The target is UPF0235 protein RSP_0800: MDEGPALADLARPGVPFAVRVTPRAARAKVELQEGVVRVHVTCVPEDGKANRAVTEALAKALGVAKSRLTLVRGATSRDKTFRLD

The starting binder is a nanobody (VHH): EVQLLESGGGEVQPGGSLRLSCAASGFTFSDYWMHWYRQAPGKQREWVSTILHAGGPYYASSVKGRFTISRDNAKNTLYLQMSSLRAEDTAVYYCAKIDWNDELDRLAYYWGQGTLVTVKP

Backbone model:
């Protein structure tokens, strides 16, 4: 994997950004992989726990409060967009 | 409508250099991450590089140290400076934007037509 700037640079306030989720992962992880933010979560897909886990992982990686992140698209999809408020 | 138009491809010898350009229109260029992908004959399209709004860049390991992605937001143009080219870099190079597509209800890639880079064996 290529090294890059800190994940905090990934989101511009007010602009939705794309995320792709990998559920059932061995460990929670956020990385930029092949131009897409990939969020690995340990929980099963298809419930609110997965979306909550994704939001928590993103907030930690970006260094922001969870309340600043809004799921804009893809509540039931591995493809999601979030907005940093 | 989103339009991306790549240019600058051509034939080069191994070790040579080329500079690719991508003219963008139909969206607020500075609000989006921009990407280069490439597709060699008979292969799947593969990621080459990404530049963020004001940060990055990121590179595939196969091109890191040889390729430089950049952008000029005033000109709505994305660039890829390629150096130390090798035969395996031969491919059609595509400028890309990734965004949510409401009609498809999923993430979609928006591509240009591509520009061919041929590195002679």
């Amino acid at each position: 994997m290529d090294e890059g700037p800190a994940l905090a640079d990934l989101a511009r306030p007010g602009v939705p950004f794309a995320v792709r989720v990998t559920p059932r992962a061995a460990r929670a992880k956020v990385e930029l992989q092949e131009g897409v933010v990939r969020v690995h979560v340990t929980c099963v897909p298809e419930d609110g726990k997965a979306n909550r886990a994704v939001t928590e992982a993103l907030a930690k990686a970006l260094g922001v409060a969870k309340s600043r992140l809004t799921l804009v698209r893809g509540a039931t999809s591995r493809d999601k967009t979030f907005r940093l408020d | 409508e989103v339009q991306l138009l790549e240019s600058g491809g051509g034939e080069v010898q191994p070790g040579g250099s080329l500079r690719l350009s991508c003219a963008a229109s139909g969206f607020t260029f500075s609000d989006y991450w921009m990407h280069w992908y490439r597709q060699a004959p008979g292969k799947q399209r593969e990621w080459v590089s990404t530049i963020l709004h004001a940060g990055g860049p990121y590179y595939a390991s196969s091109v890191k140290g040889r390729f430089t992605i950049s952008r000029d937001n005033a000109k709505n143009t994305l660039y890829l400076q390629m150096s130390s080219l090798r035969a395996e870099d031969t491919a059609v190079y595509y400028c890309a934007k990734i965004d949510w597509n409401d009609e498809l209800d999923r993430l979609a890639y928006y591509w240009g037509q591509g520009t061919l880079v041929t590195v002679k064996p």

Residues are numbered sequentially along each chain, not by an antibody scheme. On one side of the site, the binder's CDR1 and CDR2 loops meet the target's helical D9 and L10, its loop residues R12 and G35, and its strand residues L32 and V37. On the other, CDR3 lies against target strands carrying A18, R73 and D79. All structures and outcomes here are computed rather than measured, so read every effect on binding as a prediction. Each design mutates the working design, the best so far, which is initially the starting nanobody.

Should L52H/Y58F be considered a downgrade from the working design? Yes, a large predicted downgrade. Binder L52 rests against target D9 and L10, and binder Y58 against target G4, P5 and L32. The variant cannot be placed reliably. A polar histidine may suit target L10 poorly, but its effect cannot be separated from the loss of the tyrosine hydroxyl.

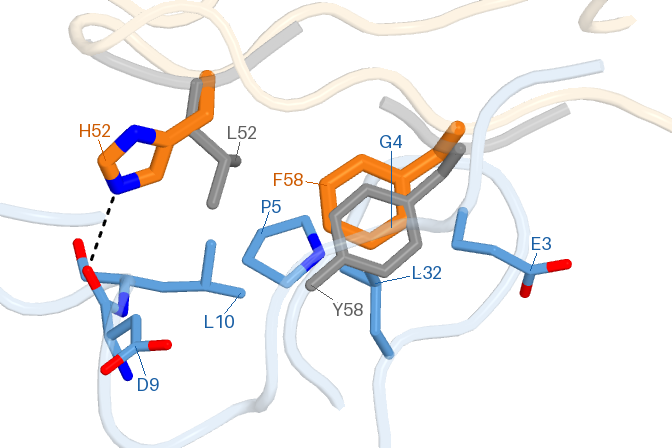
L52H/Y58F is shown near target P5, D9, L10 and L32, with old side chains gray, new ones orange and target residues blue. Throughout, dashed lines are the polar contacts of just the one model drawn; the text counts only contacts that most of the models share.

Is D102A/L107D likely to strengthen binding? No, it is predicted to weaken it greatly. In CDR3, D102 forms a salt bridge with target R73, while L107 touches target A18 and D79 and hydrogen-bonds to the latter through its backbone. No dependable binding arrangement emerges for the variant. Removing a charge pair and setting an acid beside target D79 are both plausible causes.

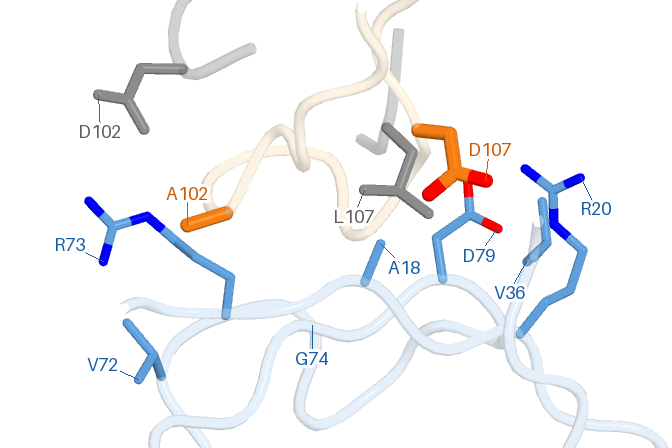
D102A/L107D is overlaid on the earlier pose, near target A18, R73 and D79.

If the working design acquires G56S/W100R, which way does binding move? Probably nowhere; the prediction stays flat. Serine gives CDR2 a hydrogen bond to target D9. In CDR3, W100 spreads across target R73, G74, D79, K80 and T81, whereas arginine touches R73 and K80 and bonds to the D79 backbone. New polar contacts may offset the reduced packing.

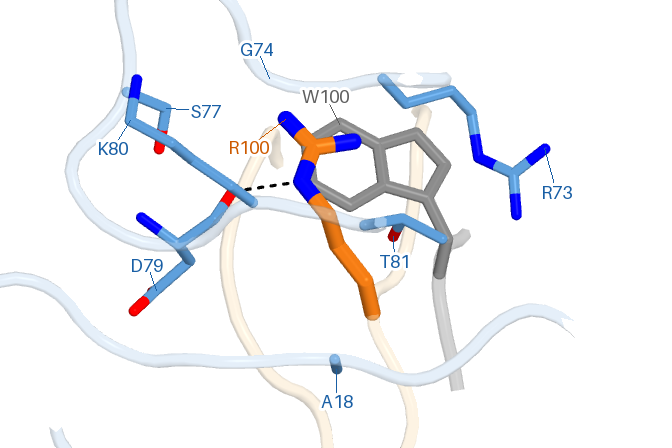
W100R is shown with target R73, D79 and K80.

Does I98W/L107Y count as a downgrade? Yes, the computed drop is steep. Binder I98 only grazes target G35 and V36, while binder L107 sits against target A18 and D79. Two bulky aromatics might crowd the interface or reshape CDR3, but without a trustworthy model of the complex that remains a guess.

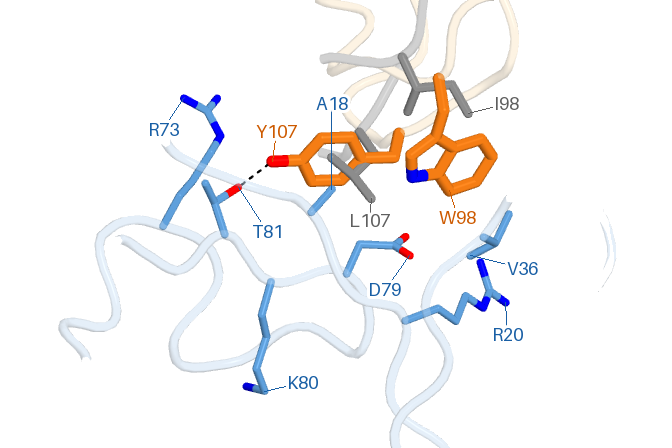
I98W/L107Y is shown with target A18, V36 and D79.

Is W100R alone likely to strengthen binding? No, it is predicted to be neutral. Arginine again trades some of tryptophan's broad coverage for a hydrogen bond to the target D79 backbone, and the backbone of binder D105 gains a bond to target S77. This position apparently tolerates a flexible cation, even beside target R73 and K80.

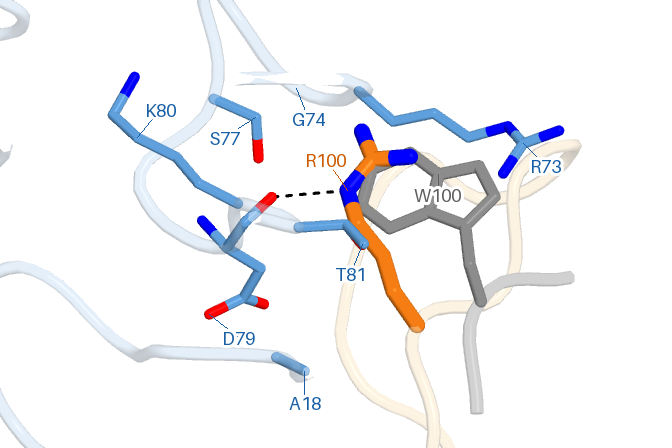
W100R is shown with target R73, S77, D79 and K80.

Where would S30D take binding? It is expected to stay level. This CDR1 position hydrogen-bonds to target R12 through its backbone both before and after. The added acid forms no salt bridge with that arginine, which may be why it brings nothing.

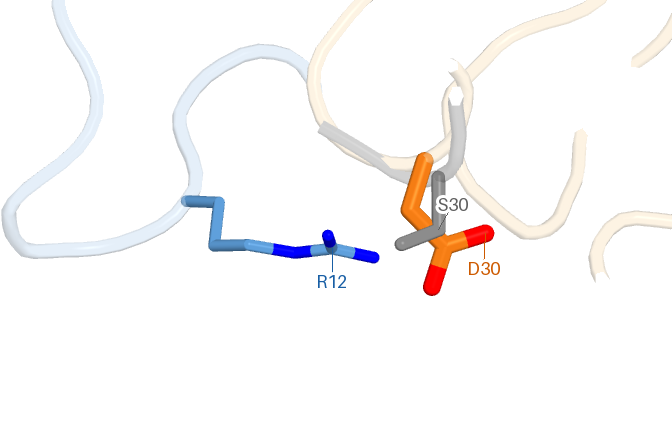
S30D is shown beside target R12.

Should we regard T50N/L107H as a step down? Yes, a long step down in predicted binding. Binder T50 lies against target G35, where the lack of a side chain allows a close approach, and binder L107 offers target A18 a nonpolar surface. The variant finds no convincing fit. The larger asparagine, the polar histidine or both could be responsible.

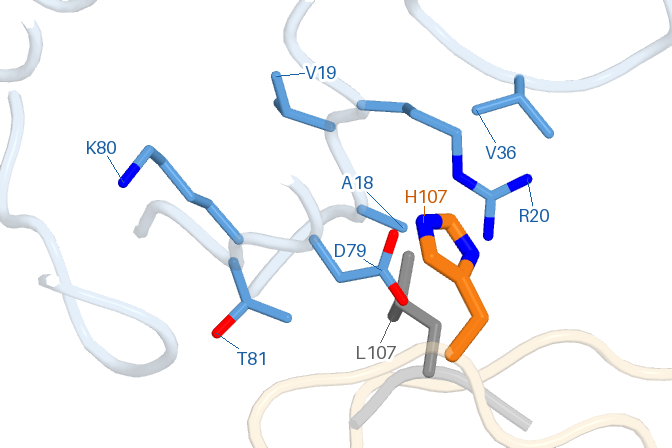
L107H is overlaid on the earlier pose, near target A18 and D79.

Can Y58W/W100Q be expected to tighten binding? No, the modelled effect is about neutral. Binder W58 keeps the tyrosine's partners and adds target G35. Binder Q100 covers less than tryptophan but hydrogen-bonds to target T81 and the D79 backbone. Elsewhere, binder K64 gains a salt bridge to target E3, while binder W33 and L107 lose target L32 and A18, respectively. Gains and losses seem to cancel.

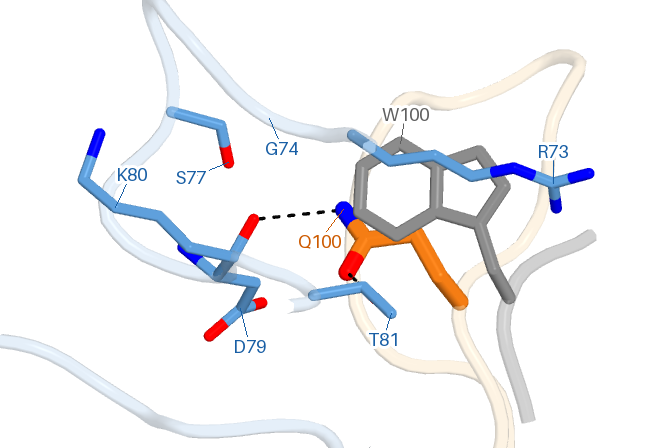
W100Q is shown with target R73, D79 and T81.

Suppose the working design takes on H53N: which way does binding go? Sharply downward, by prediction. In CDR2, H53 leans on target R12, and with asparagine there the nanobody has no reliable placement. This single mutation suggests that a small polar amide cannot supply the packing surface the ring provides.

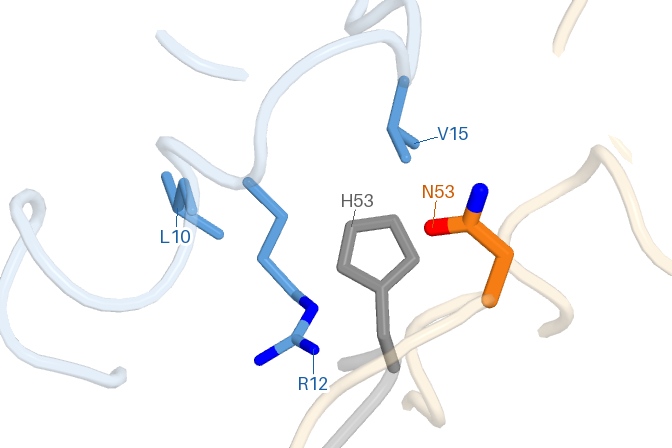
H53N is shown with target L10, R12 and V15.

Is P57Y/Y109S a downgrade? No, it is computed to be a lateral move. Binder P57 has no lasting target contact, and tyrosine there only brushes target E3, G4 and P5. Serine at binder position 109 gives up faint contacts with target R20 and V36. Both positions appear peripheral.

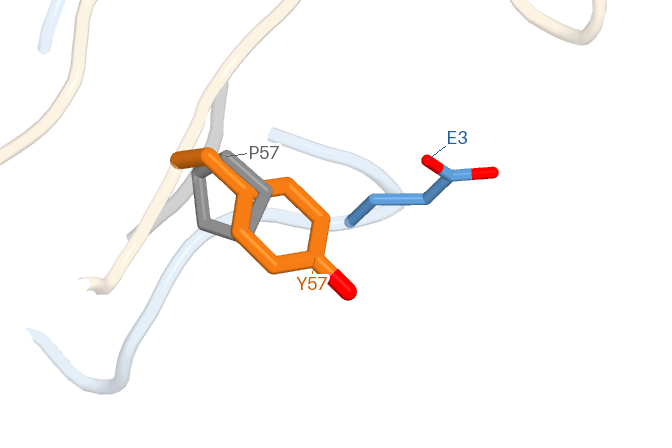
P57Y is shown near target E3.

Is S30R/D102G likely to improve binding? No, predicted binding is far weaker, and the variant's position on the target is uncertain. Binder S30, whose backbone bonds to target R12, becomes a cation that could repel it. Glycine removes the acid that binder D102 offers target R73 and may loosen CDR3. Both designs lacking this acid so far fare badly, though each carries another mutation.

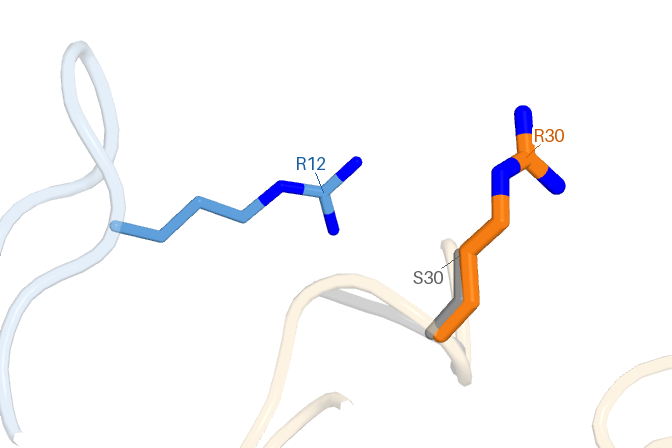
S30R is overlaid on the earlier pose, beside target R12.

Which direction would binding move with L52I/L107I? Most likely neither; the prediction is about the same. Binder I107 preserves leucine's contacts with target A18 and D79, including the backbone bond. Binder I52 keeps target D9 but loses L10, and binder D31 loses its salt bridge to target R12. Retaining aliphatic side chains may preserve the fit, though the contacts do not explain why those losses cost so little.

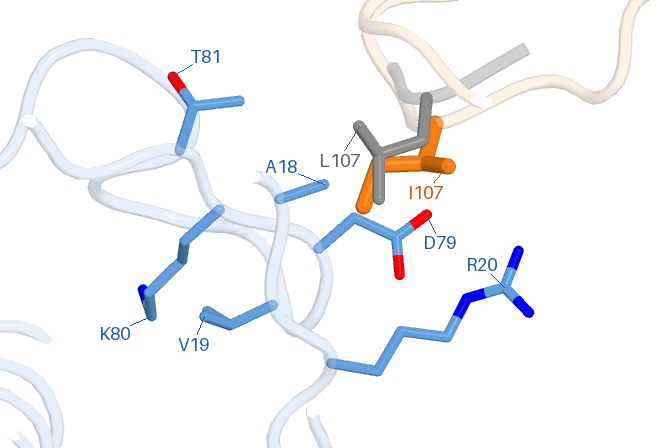
L107I is shown with target A18 and D79.

Would P57T be a step backward? No, a sideways step in the modelling. Threonine skims target D2 and P5 where proline has no stable partner, probably too lightly to matter. The starting nanobody is still the working design.

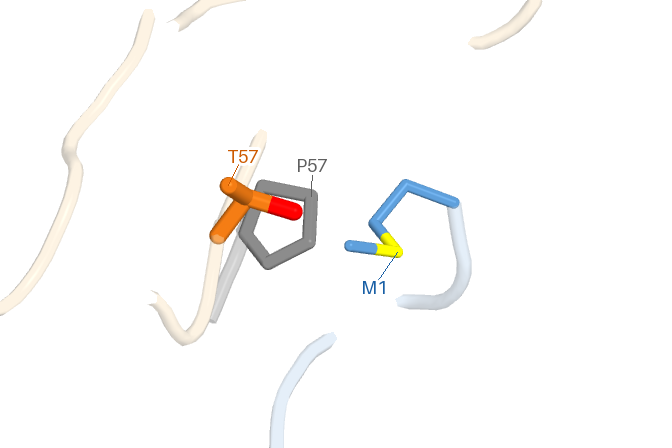
P57T is shown with target M1.

Is W100F/D105N likely to strengthen binding? Yes, predicted binding improves, and both mutations enter the working design. Binder F100 keeps an aromatic face against target R73, G74 and D79 while releasing K80 and T81. Binder D105 has no persistent contact, but N105 hydrogen-bonds to target T76 and, through its backbone, to S77. Binder R106 also settles against target D79. A smaller ring and one less negative charge may help CDR3 seat itself, though neither mutation can be credited alone.

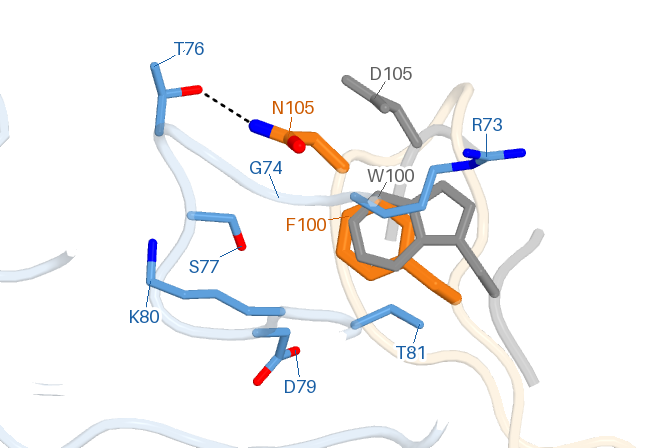
W100F/D105N is shown with target R73, G74, T76, S77 and D79.

If Y58R/N105D is added, where does binding go? It is predicted to hold steady, so neither mutation is kept. Binder R58 stays on target L32 and exchanges contact with target P5 for a salt bridge to E3. Restoring binder D105 loses the bond to target T76 but retains the backbone bond to S77. Either the T76 bond matters little or the new salt bridge compensates.

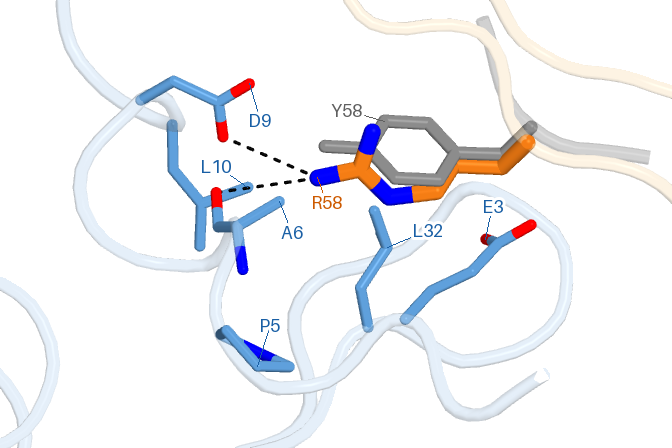
Y58R is shown with target E3, P5 and L32.

Should H53L/Y58H be considered a downgrade? No, it is a predicted upgrade and becomes the working design. Binder H53 lies against target R12 and V15, whereas leucine meets A11 and R12 and its backbone hydrogen-bonds to target D9. The backbone of binder A54 also bonds to D9, and binder W33 bonds to the target L10 backbone. Binder H58 keeps target L32 but lets go of P5. The gain plausibly comes from CDR2 fitting closer to the target helix, although the two mutations are not tested separately.

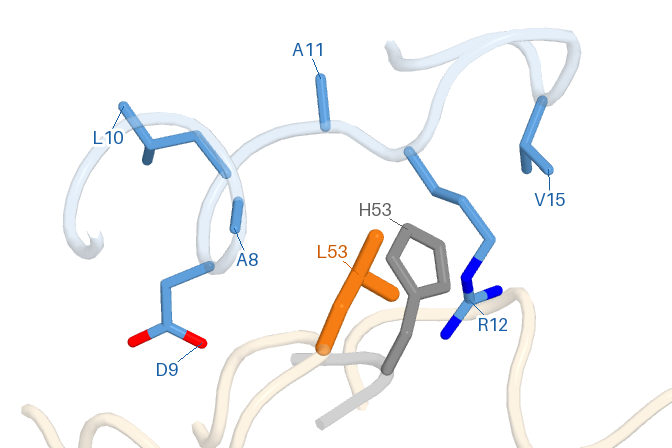
H53L is shown with target D9, A11 and R12.

Is G56N/D102W likely to tighten binding? No, it is expected to weaken it and is set aside. Binder N56 touches and hydrogen-bonds to target D9, replacing glycine's backbone bond, but binder L53 loses its bonds to D9 and binder W33 its bond to target L10. Binder W102 still touches target R73 but cannot form the salt bridge. The disturbed CDR2 network, the missing charge or both may account for the decline.

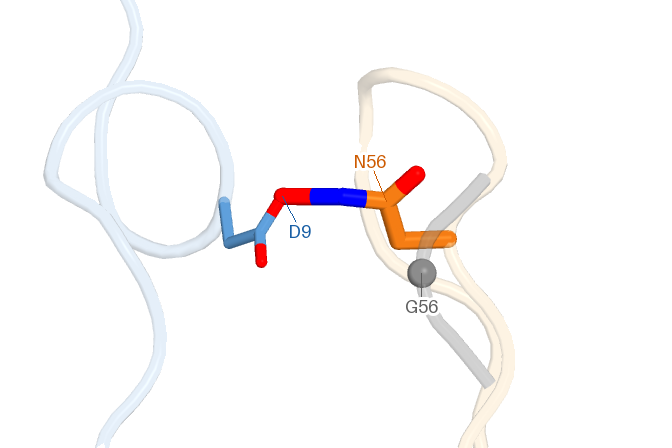
G56N is shown beside target D9.

Which way would A54Y/H58W shift binding? The computed result is flat, and the working design stays as it is. Binder Y54 rests on target R12, giving up alanine's contacts with D9, while binder W58 extends beyond target L32 to G4, P5 and G35. Meanwhile binder S30 and D31 lose their polar links to target R12, and binder W33 its bond to target L10. The extra aromatic packing seems only to repay those losses.

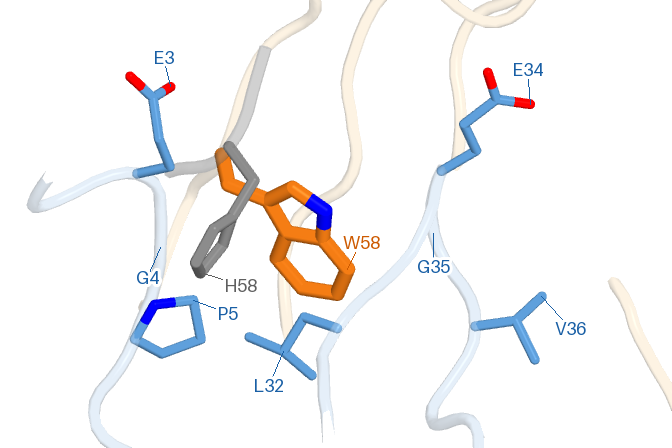
H58W is shown with target G4, P5, L32 and G35.

Does W33F amount to a downgrade? No, it is a predicted upgrade and is carried forward. In CDR1, W33 touches target L10, L32, G35 and V37 and hydrogen-bonds to the L10 backbone. Phenylalanine keeps only the packing against L10 and V37, while binder L53 gains packing against target D9. Fewer contacts at position 33 do not by themselves explain an improvement, but a compact nonpolar ring may fit this hydrophobic patch more comfortably.

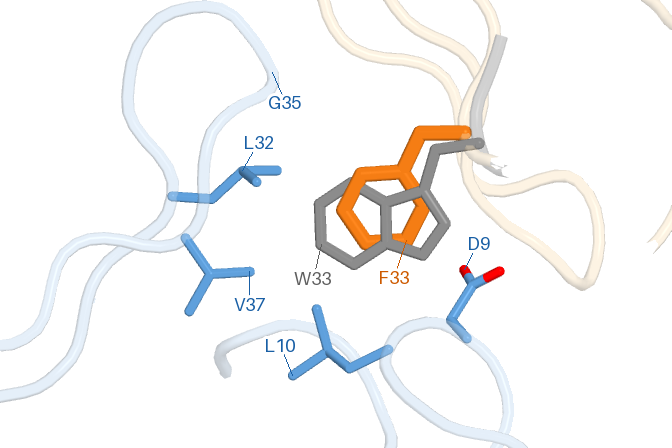
W33F is shown with target L10, L32, G35 and V37.

The best design overall carries W33F/H53L/Y58H/W100F/D105N and is predicted to bind far better than the start, with a confidently modelled interface: EVQLLESGGGEVQPGGSLRLSCAASGFTFSDYFMHWYRQAPGKQREWVSTILLAGGPHYASSVKGRFTISRDNAKNTLYLQMSSLRAEDTAVYYCAKIDFNDELNRLAYYWGQGTLVTVKP

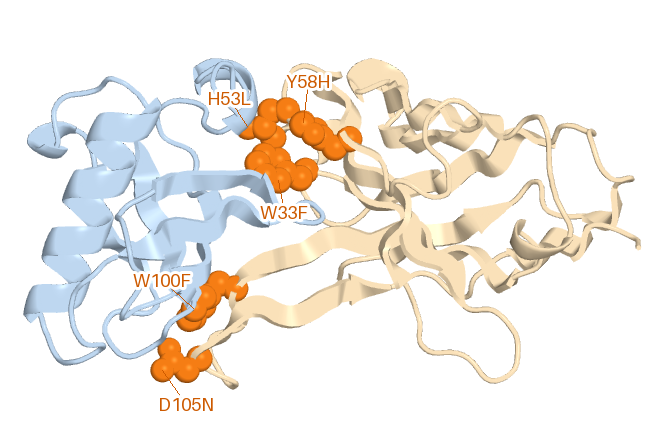
The final complex shows the target in pale blue, the binder in pale orange and the mutated side chains as orange spheres.

What does this target want from a binder? Around its helix, the predictions favor moderately sized nonpolar side chains: binder F33 against target L10 and V37, and binder L52 and L53 beside target D9. They also favor a CDR2 whose backbone, from L53 through the small A54, G55 and G56, can hydrogen-bond to that aspartate. Binder S30 and D31 hold target R12, and binder T50 sits close to target G35. Of the retained mutations, only W33F shows its benefit in isolation.

In CDR3, the predictions favor an acid at 102 for target R73 and leucine or isoleucine at 107 for target A18 and D79. Binder F100 and N105 help as a pair, though position 100 also accepts polar side chains, and binder positions 57 and 58 are permissive. The clearest thing to avoid is asparagine at binder position 53. On evidence from paired mutations only, the predictions also disfavor removing the acid at 102, placing charged or aromatic residues at 107, and gaining a side-chain contact at the expense of CDR2's backbone bonds.